# Side-chain swaps in a minibinder against an Actinomycetota response regulatory domain-containing protein

The binder covered a largely helical surface of the target, a response regulatory domain-containing protein from Actinomycetota. Three helical stretches supplied most of the site, presenting leucine and phenylalanine side chains among polar and charged neighbors. The binder was a three-helix minibinder of 65 residues. All structures and binding outcomes described here were computed, and none was measured in an assay.

Target sequence: MHSNAKILRAPPLLKRQSKTEKQPKPTQYRVLIVDDDPDAARLYGKLLRREGFEVAEVGDHQVALIALANEPEPISVLLASFSIAGTSACLKLLDSVRNHPQTAVMSTRVVLIIDTPKQQLFTWQSGVDDVLLRPFNASEMVELVIAAALRPDGDRPLYRRQNIDAIRDSAERPTTDVISSDTDSALVSFH

Starting binder sequence: MSEFEGLTFEQAEDLWENFKEAYKNIGGDAEEAIKLFRHLAKRNPDDKSLVALIEEFIEYVEEQQ

The predicted pose of the binder on its target:
């Protein structure tokens, strides 16, 4: 559970200043799936529809941008996977979304499916709201989509930063500073 | 160690490979790639190590010209 809990007011003796109130779930989440593998898109769409989501699938990031911009009601979550092209293909999509002149498009909640832990840091830095690492089961996908849809706008930058920091902190536990000797030379070269 | 601001060597190598794959996915269009990587840097203004790595990658793309 990634819900941020703030304790709210207790009526009699104790006023809990920071009680987190779960936001009401929409009865229908609207999810746009982008995947260049049509079989994967169909599978994710089937799973989400069984959970009550309203779903559309597209195979191309340009079609996805058109759909985001022209929807009369906001897309709750963009679920993106580039199963054929690979996770690095997300950069163009995320750049177009986050720099979009329509605020509703720019602020779209994005969950990206990735294939390896080596893609985690890049993906978070690209501007997603959450990351789903293969392999995963249907409940994991559904929970992340709901969590991204419900995350308060004010918590989104903090959640992203916390995940970036957690990845960096876990990697900063080397046995020694061996990295600073030979590997630092390669890093400093930036070739 | 109260705060980590840098990238480990492995993280930098992983990012570099991700940058190369993104450049390939753009079709090797240097002008578009440089724009997108500058935007990536702007989305992470407090991450000095990432910004430095992105600037190095932009130089790499320019040298491919």
């Amino acid at each position: 559970m990634h819900s941020n809990a703030k304790i709210l007011r207790a009526p009699p003796l104790l006023k809990r200043q920071s009680k987190t109130e779960k936001q009401p779930k929409p009865t229908q989440y609207r999810v746009l799936i982008v995947d260049d593998d049509p079989d994967a898109a169909r599978l994710y769409g089937k799973l989400l529809r069984r959970e009550g989501f309203e779903v559309a699938e597209v195979g191309d990031h340009q079609v996805a941008l058109i759909a985001l911009a022209n929807e009369p009601e906001p897309i709750s979550v963009l679920l993106a996977s580039f199963s054929i092209a690979g996770t690095s293909a997300c950069l163009k999509l995320l750049d177009s979304v986050r720099n979009h002149p329509q605020t509703a498009v720019m602020s779209t909640r994005v969950v990206l499916i990735i294939d390896t832990p080596k893609q985690q840091l890049f993906t978070w830095q690209s501007g997603v709201d959450d990351v789903l690492l293969r392999p995963f089961n249907a409940s994991e996908m559904v929970e992340l989509v709901i969590a991204a849809a419900l995350r308060p706008d004010g918590d989104r930058p903090l959640y992203r930063r916390q995940n970036i920091d957690a990845i960096r902190d876990s990697a900063e536990r080397p046995t020694t500073d061996v990295i600073s000797s030979d590997t630092d030379s390669a890093l400093v070269s930036f070739h | 160690m109260s705060e980590f601001e840098g990238l480990t060597f492995e993280q930098a190598e992983d990012l570099w490979e991700n940058f190369k794959e993104a450049y390939k996915n753009i079709g090797g269009d240097a002008e578009e790639a440089i724009k997108l990587f500058r935007h990536l840097a702007k989305r992470n203004p407090d991450d000095k190590s990432l910004v430095a790595l992105i600037e190095e990658f932009i130089e790499y793309v320019e040298e491919q010209q």

In the starting model, binder helix 1 ran past target Leu121, Phe122 and Ser88, helix 2 lay against target Leu91 and Asp95, and the following loop reached target Gln125, Arg160 and Arg168. Each design was built on the best so far, called the current lead, and compared with it. Throughout, residues numbered up to 65 belong to the binder and higher numbers to the target.

## Glu21Met/His39Asn/Leu40Ile

Glu21Met/His39Asn/Leu40Ile worsened predicted binding. In helix 2, Asn39 kept the hydrogen bond that histidine had made to target Asp95, but lost the ring's broader contact with it. Ile40 lay against target Phe122 and Ser126, whereas leucine had met Leu91 and Gln125. Met21, like the glutamate before it, only grazed target Ser88. The binder moved, and its Leu15 left target Leu121. Poorer packing may have contributed, but no single swap could be blamed, and the starting binder remained the lead.

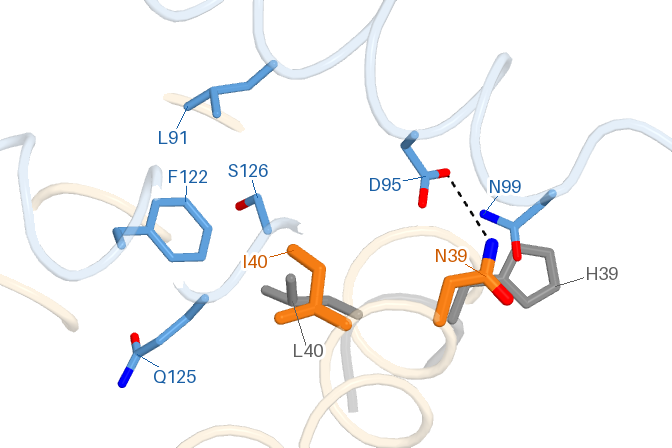
Leu40Ile and His39Asn near target Leu91, Asp95, Phe122 and Gln125, with old side chains in gray, new ones in orange and target residues in blue. Dashes in these pictures mark polar contacts in a single prediction; the text counts only contacts that most of the models share.

## Gln11Phe/Glu56Thr

The complex bearing Gln11Phe/Glu56Thr was predicted to be far looser than that of the current lead. In helix 1, Gln11 had rested against target Leu121 and Ala171. Phenylalanine kept Leu121 but exchanged Ala171 for Ile167 and Arg168, while the binder shifted and its Thr8 and Phe9 lost contacts. Position 56, in helix 3, had no lasting contact with the target in either form. The bulky ring may have displaced the start of helix 1, and the pair was discarded.

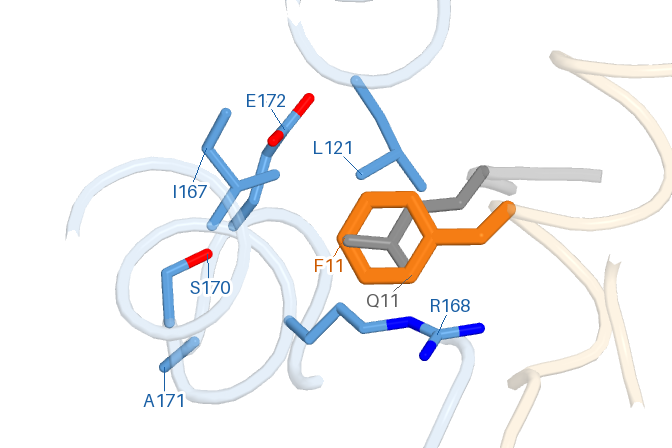
Gln11Phe with target Leu121, Ile167, Arg168 and Ala171.

## Glu5Leu/Thr8Tyr/Ala12Pro

Relative to the current lead, Glu5Leu/Thr8Tyr/Ala12Pro made the modelled interaction much weaker. No reliable binding arrangement emerged, so the swaps were dropped. Beforehand, Thr8 had touched target Ala171 and Ala12 had touched target Leu187, while Glu5 had no persistent partner. Proline lacks the amide hydrogen needed for helical hydrogen bonding, which made disruption of helix 1 a plausible, though unisolated, cause.

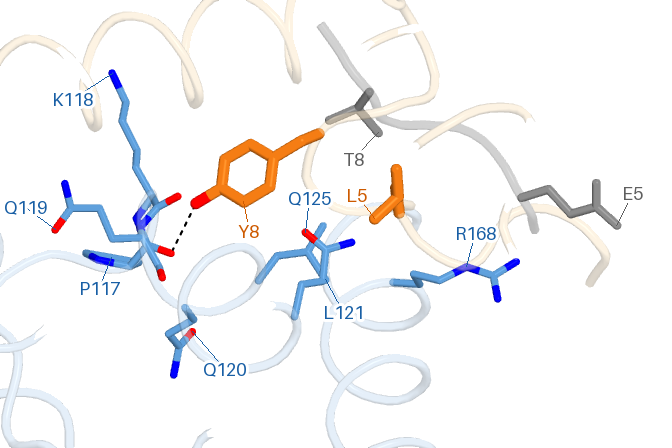
Thr8Tyr and Glu5Leu with target Lys118, Leu121, Gln125 and Arg168.

## Ala22Val/Ile26Phe

In the model, Ala22Val/Ile26Phe appeared to leave the binder better at binding the target. Val22 retained alanine's contacts with target Ser88 and Leu91 and also reached Phe122. Phe26 settled against target Lys92, where isoleucine had made no consistent contact. The larger side chains probably filled space along helix 1, with valine meeting a nonpolar patch and the ring suiting lysine's long hydrocarbon stem. The binder repositioned, bringing Leu7 to target Arg168 at the cost of the hydrogen bonds from Asn18 to target Ser88. Both swaps were carried forward, their separate contributions unknown.

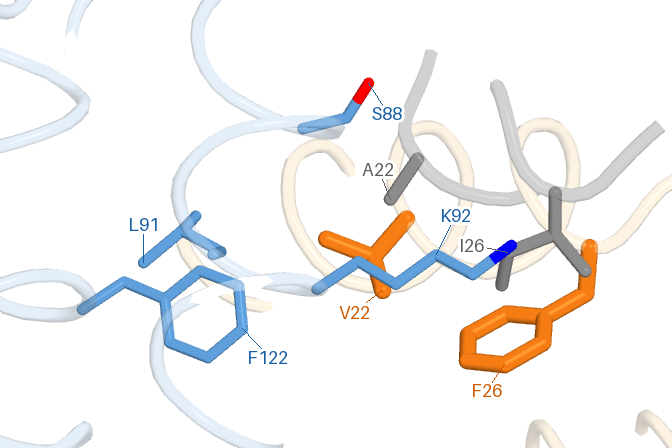
Ala22Val and Ile26Phe with target Ser88, Leu91, Lys92 and Phe122.

## Phe26Arg/Leu40Arg

With Phe26Arg/Leu40Arg, predicted binding fell sharply, and the binder could not be placed with confidence. Phe26 had lain against target Lys92, and Leu40 against target Phe122, Gln125 and Ser126. One arginine would bring a positive charge next to lysine, and the other would put a charge into a closely packed site. Either could have been costly, and neither was kept.

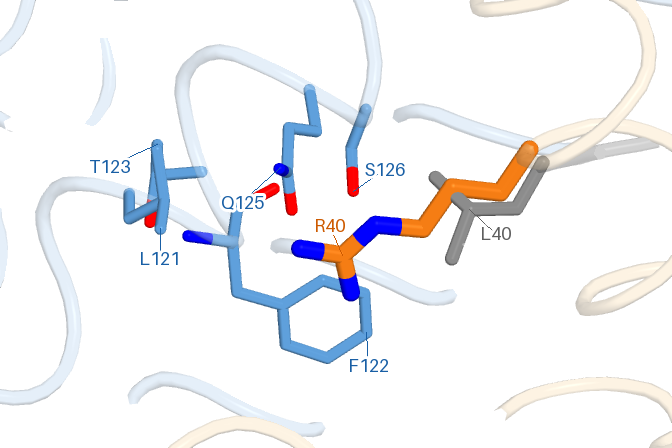
Leu40Arg near target Phe122, Gln125 and Ser126, with the variant laid onto the earlier design's pose.

## Glu10Asp/Asn18Thr

Glu10Asp/Asn18Thr gave a complex that was expected to be much looser than the lead's. In helix 1, Asn18 had hydrogen-bonded to the backbone of target Lys118 while touching Phe122. Threonine contacted Gln119 and Phe122 but lost that bond, perhaps because its shorter, branched side chain could not reach. Neither residue at position 10 engaged the target steadily. The binder also moved, losing contacts made by Leu7, Thr8 and Phe9, and the lead was unchanged.

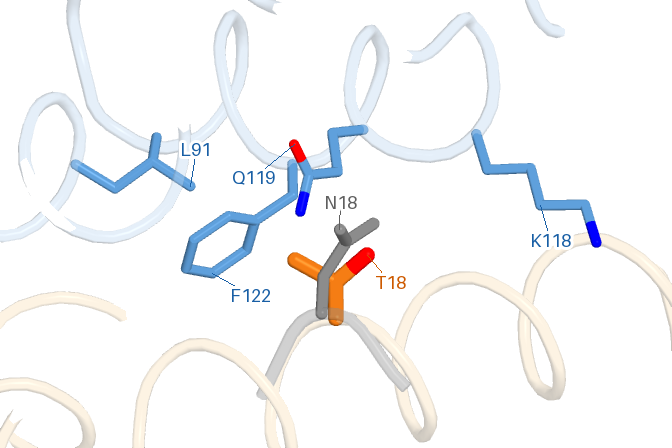
Asn18Thr with target Lys118, Gln119 and Phe122.

## Asp14Gln/Phe19Ile/Leu50Tyr

Against the current lead, Asp14Gln/Phe19Ile/Leu50Tyr greatly weakened the computed interaction. Gln14 still touched target Lys118, though without aspartate's complementary charge, and Ile19 still touched target Phe122, though without an aromatic ring. In helix 3, Tyr50 extended leucine's contact with target Gln125 to Phe122 and Ser126, and hydrogen-bonded to the serine. The binder shifted, and His39 left target Asn99. The contacts did not readily explain so large a loss, and the swaps were set aside.

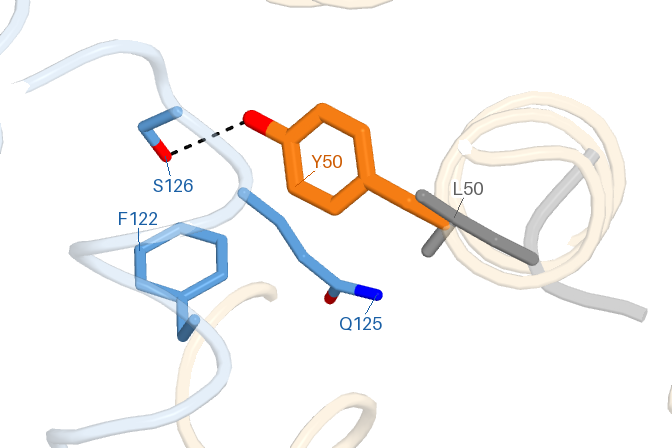
Leu50Tyr with target Phe122, Gln125 and Ser126.

## Gly6Tyr/Asn25Leu/Leu50Ser

Gly6Tyr/Asn25Leu/Leu50Ser appeared to make the modelled binder better at engaging the target. In helix 1, Asn25 had touched target Ser88 and made a backbone hydrogen bond with Lys92, whereas leucine lay across Ser88, Ala89 and Lys92. Ser50 replaced leucine's packing against target Gln125 with a hydrogen bond. Tyr6, like glycine, merely brushed target Arg168. As the binder resettled, Phe4 reached target Asp169 and Leu15 regained target Leu121.

Broader nonpolar cover at position 25 and a polar partner for the glutamine may both have helped. All three swaps entered the lead together.

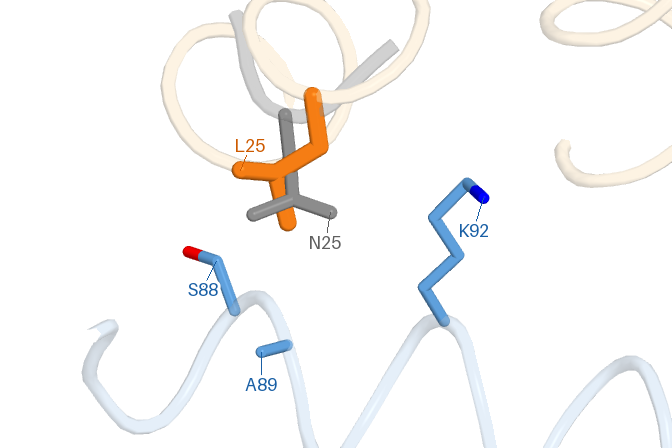
Asn25Leu with target Ser88, Ala89 and Lys92.

## Phe4Lys/Tyr6Glu/Asp47Tyr

Predicted binding deteriorated severely with Phe4Lys/Tyr6Glu/Asp47Tyr, which yielded no trustworthy complex. Asp47, in the loop after helix 2, had formed salt bridges with target Arg161 and Arg168 that neutral tyrosine could not reproduce. Phe4 had touched target Asp169 and made a backbone hydrogen bond with Arg168, while Tyr6 had been marginal. Losing the acid opposite the arginines was a likely contributor, although it was not tested alone. The lead stood.

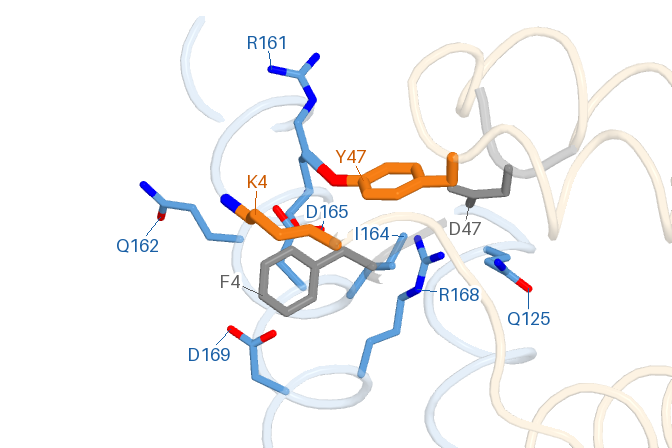
Asp47Tyr and Phe4Lys with target Arg161, Arg168 and Asp169.

## Glu3Arg/Tyr6Trp/Arg43Ser

The complex with Glu3Arg/Tyr6Trp/Arg43Ser was likely looser than the current lead's, according to the prediction. In helix 2, Arg43 had hydrogen-bonded to the backbone of target Ser126 and lain against Ser126 and Arg160. Serine offered only a backbone hydrogen bond with Arg160, and the binder moved. Trp6 gained a backbone hydrogen bond with target Arg168, while position 3 stayed without a regular partner. The loss of arginine's reach probably outweighed that gain, and the design was not retained.

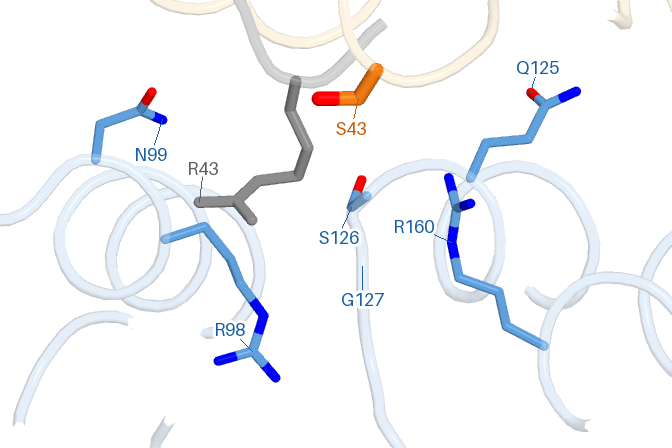
Arg43Ser with target Gln125, Ser126 and Arg160.

## Leu15Phe/Glu21Trp/Phe26Tyr

Leu15Phe/Glu21Trp/Phe26Tyr made the predicted interaction far weaker than the lead's, leaving the binder's placement uncertain. Leu15 had fitted against target Leu121 and Phe122, Glu21 had skimmed target Ser88, and Phe26 had met target Lys92. Each swap enlarged a side chain on helix 1, so crowding was possible, but no dependable contacts were available to locate it. None was adopted.

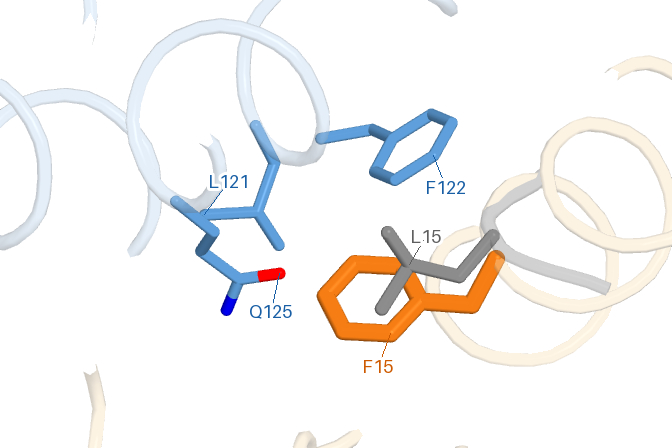
Leu15Phe near target Leu121, Phe122 and Gln125, with the variant laid onto the earlier design's pose.

## Leu40Ile/Ser50Phe

In the model, Leu40Ile/Ser50Phe left the binder about as good at binding the target as before. Ile40 kept target Phe122 and Ser126 but again missed Gln125. Phe50 traded serine's hydrogen bond to Gln125 for nonpolar contact with that residue and Phe122. Binder Ser49 gained a hydrogen bond to target Arg168, while Val22 lost target Phe122. Gains and losses may have cancelled, and a large ring at position 50 was evidently tolerable in this setting. The lead was kept.

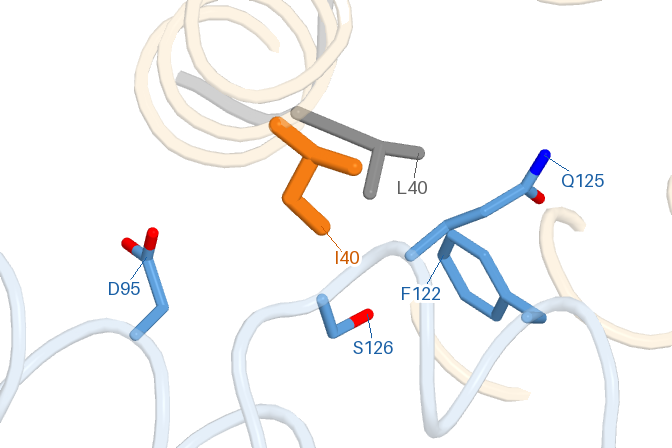
Leu40Ile with target Phe122, Gln125 and Ser126, with the old binder laid onto the new pose.

## Glu5Gln/Leu25Phe/Asp46Ser

With Glu5Gln/Leu25Phe/Asp46Ser, predicted binding held roughly steady. Phe25 covered the same target residues as leucine, namely Ser88, Ala89 and Lys92, suggesting that this patch accepted either nonpolar shape. In the binder's loops, Gln5 made a backbone hydrogen bond with target Arg168 and Ser46 hydrogen-bonded to target Arg161, each replacing a glancing contact. Such bonds may add little when they compete with water, and the design did not displace the lead.

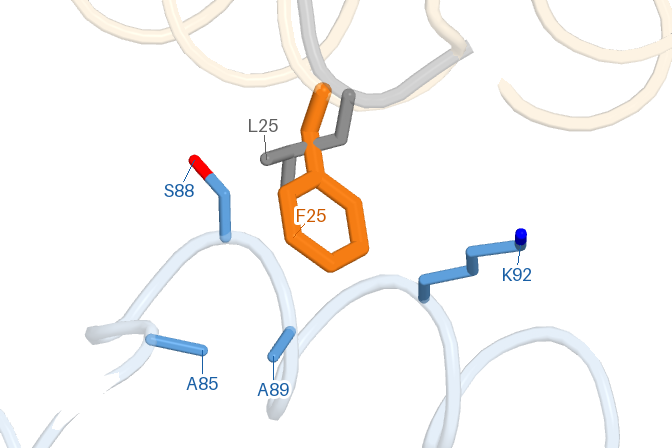
Leu25Phe with target Ser88, Ala89 and Lys92, with the old binder laid onto the new pose.

## Glu5Pro/Asn18Val/Leu40Ile

The complex carrying Glu5Pro/Asn18Val/Leu40Ile was computed to be far looser, with no well-defined geometry. Valine could not supply the side-chain hydrogen bond from Asn18 to the backbone of target Lys118, a bond also lost with threonine. Proline would stiffen the loop where Glu5 had grazed target Arg168. Because Ile40 had been tolerated alongside Phe50, suspicion fell more on position 18, without proof. The swaps were dropped.

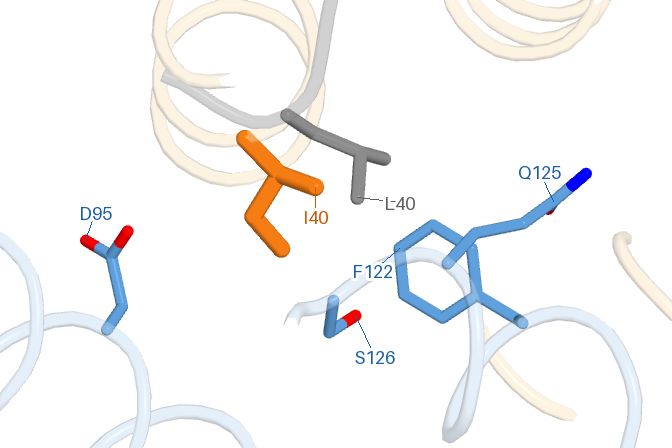
Leu40Ile with target Asp95, Phe122, Gln125 and Ser126.

## Glu5Lys/Leu36Met

Relative to the current lead, Glu5Lys/Leu36Met weakened the modelled interaction drastically, and no credible docking was found. Leu36, in helix 2, had rested against target Asp95, and Glu5 had only lightly touched target Arg168. Lysine might have been repelled by the arginine, or flexible methionine might have packed less well, but these modest contacts did not account for the size of the effect. Neither swap was kept.

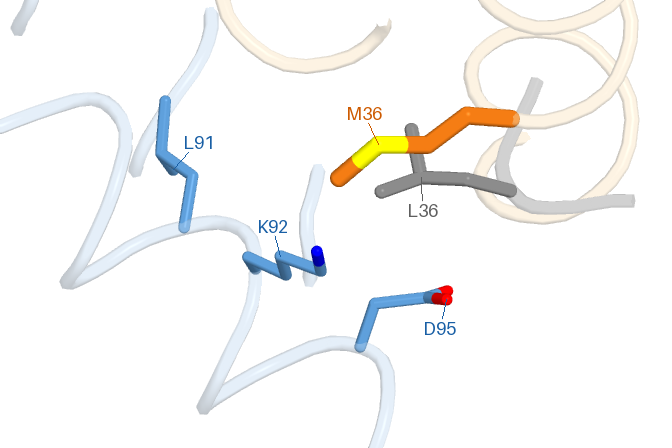
Leu36Met with target Leu91, Lys92 and Asp95.

## Phe4Tyr/Asp14Ser/Asn44Phe

Phe4Tyr/Asp14Ser/Asn44Phe appeared to leave the binder far worse at binding in the model, which could not position it reliably. Asn44, just after helix 2, had hydrogen-bonded to target Arg160 and the backbone of Gln125, and a phenylalanine side chain could do neither. Ser14 removed the acid beside target Lys118, and Tyr4 added a hydroxyl to the ring that had met target Asp169. The lost asparagine bonds offered the simplest explanation, though not an isolated one, and the lead was unchanged.

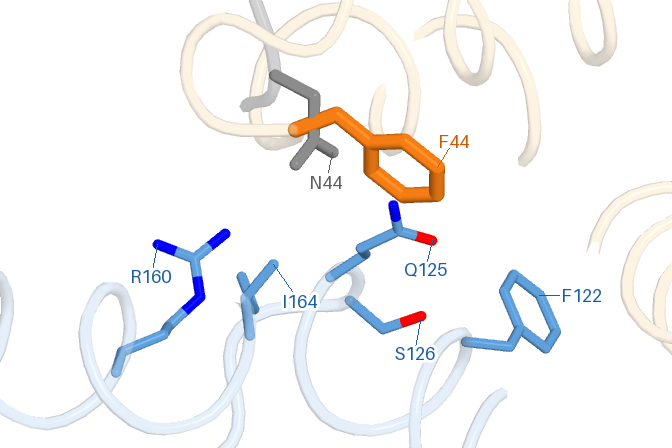
Asn44Phe with target Gln125, Ser126 and Arg160.

## The final design and the target's preferences

The best design overall carried Gly6Tyr/Ala22Val/Asn25Leu/Ile26Phe/Leu50Ser. It was predicted to bind far better than the starting binder, with a confidently modelled interface.

Final binder sequence: MSEFEYLTFEQAEDLWENFKEVYKLFGGDAEEAIKLFRHLAKRNPDDKSSVALIEEFIEYVEEQQ

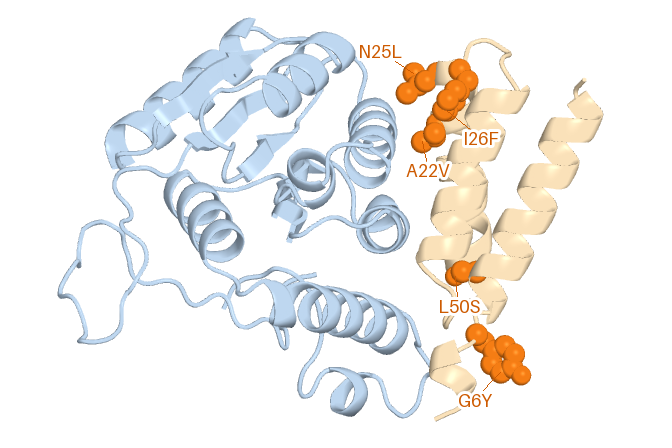
The whole final complex, with the target in pale blue, the binder in pale orange and side chains that differ from the start as orange spheres.

The predictions favored a nonpolar binder face over target Leu121, Phe122 and Leu91, supplied by Leu15, Phe19, Val22 and Leu40. They favored extending it toward target Ser88, Ala89 and Lys92, with leucine or phenylalanine at position 25 and phenylalanine at 26.

Around that face, the favored designs kept specific polar partners: Asn18 for the backbone of target Lys118, His39 for Asp95 and Asn99, Arg43 for the backbone of Ser126, Asn44 for Gln125 and Arg160, and an acid at 47 for Arg161 and Arg168. Position 50 could meet target Gln125 with serine or, alongside Ile40, with phenylalanine.

Because swaps always came in groups, the cautions applied to combinations. The predictions disfavored designs with arginines at 26 and 40, branched replacements for Asn18, proline in helix 1, aromatic bulk at 11 or 15, or the loss of the polar side chains at 43, 44 and 47. Extra contacts alone did not ensure better predicted binding.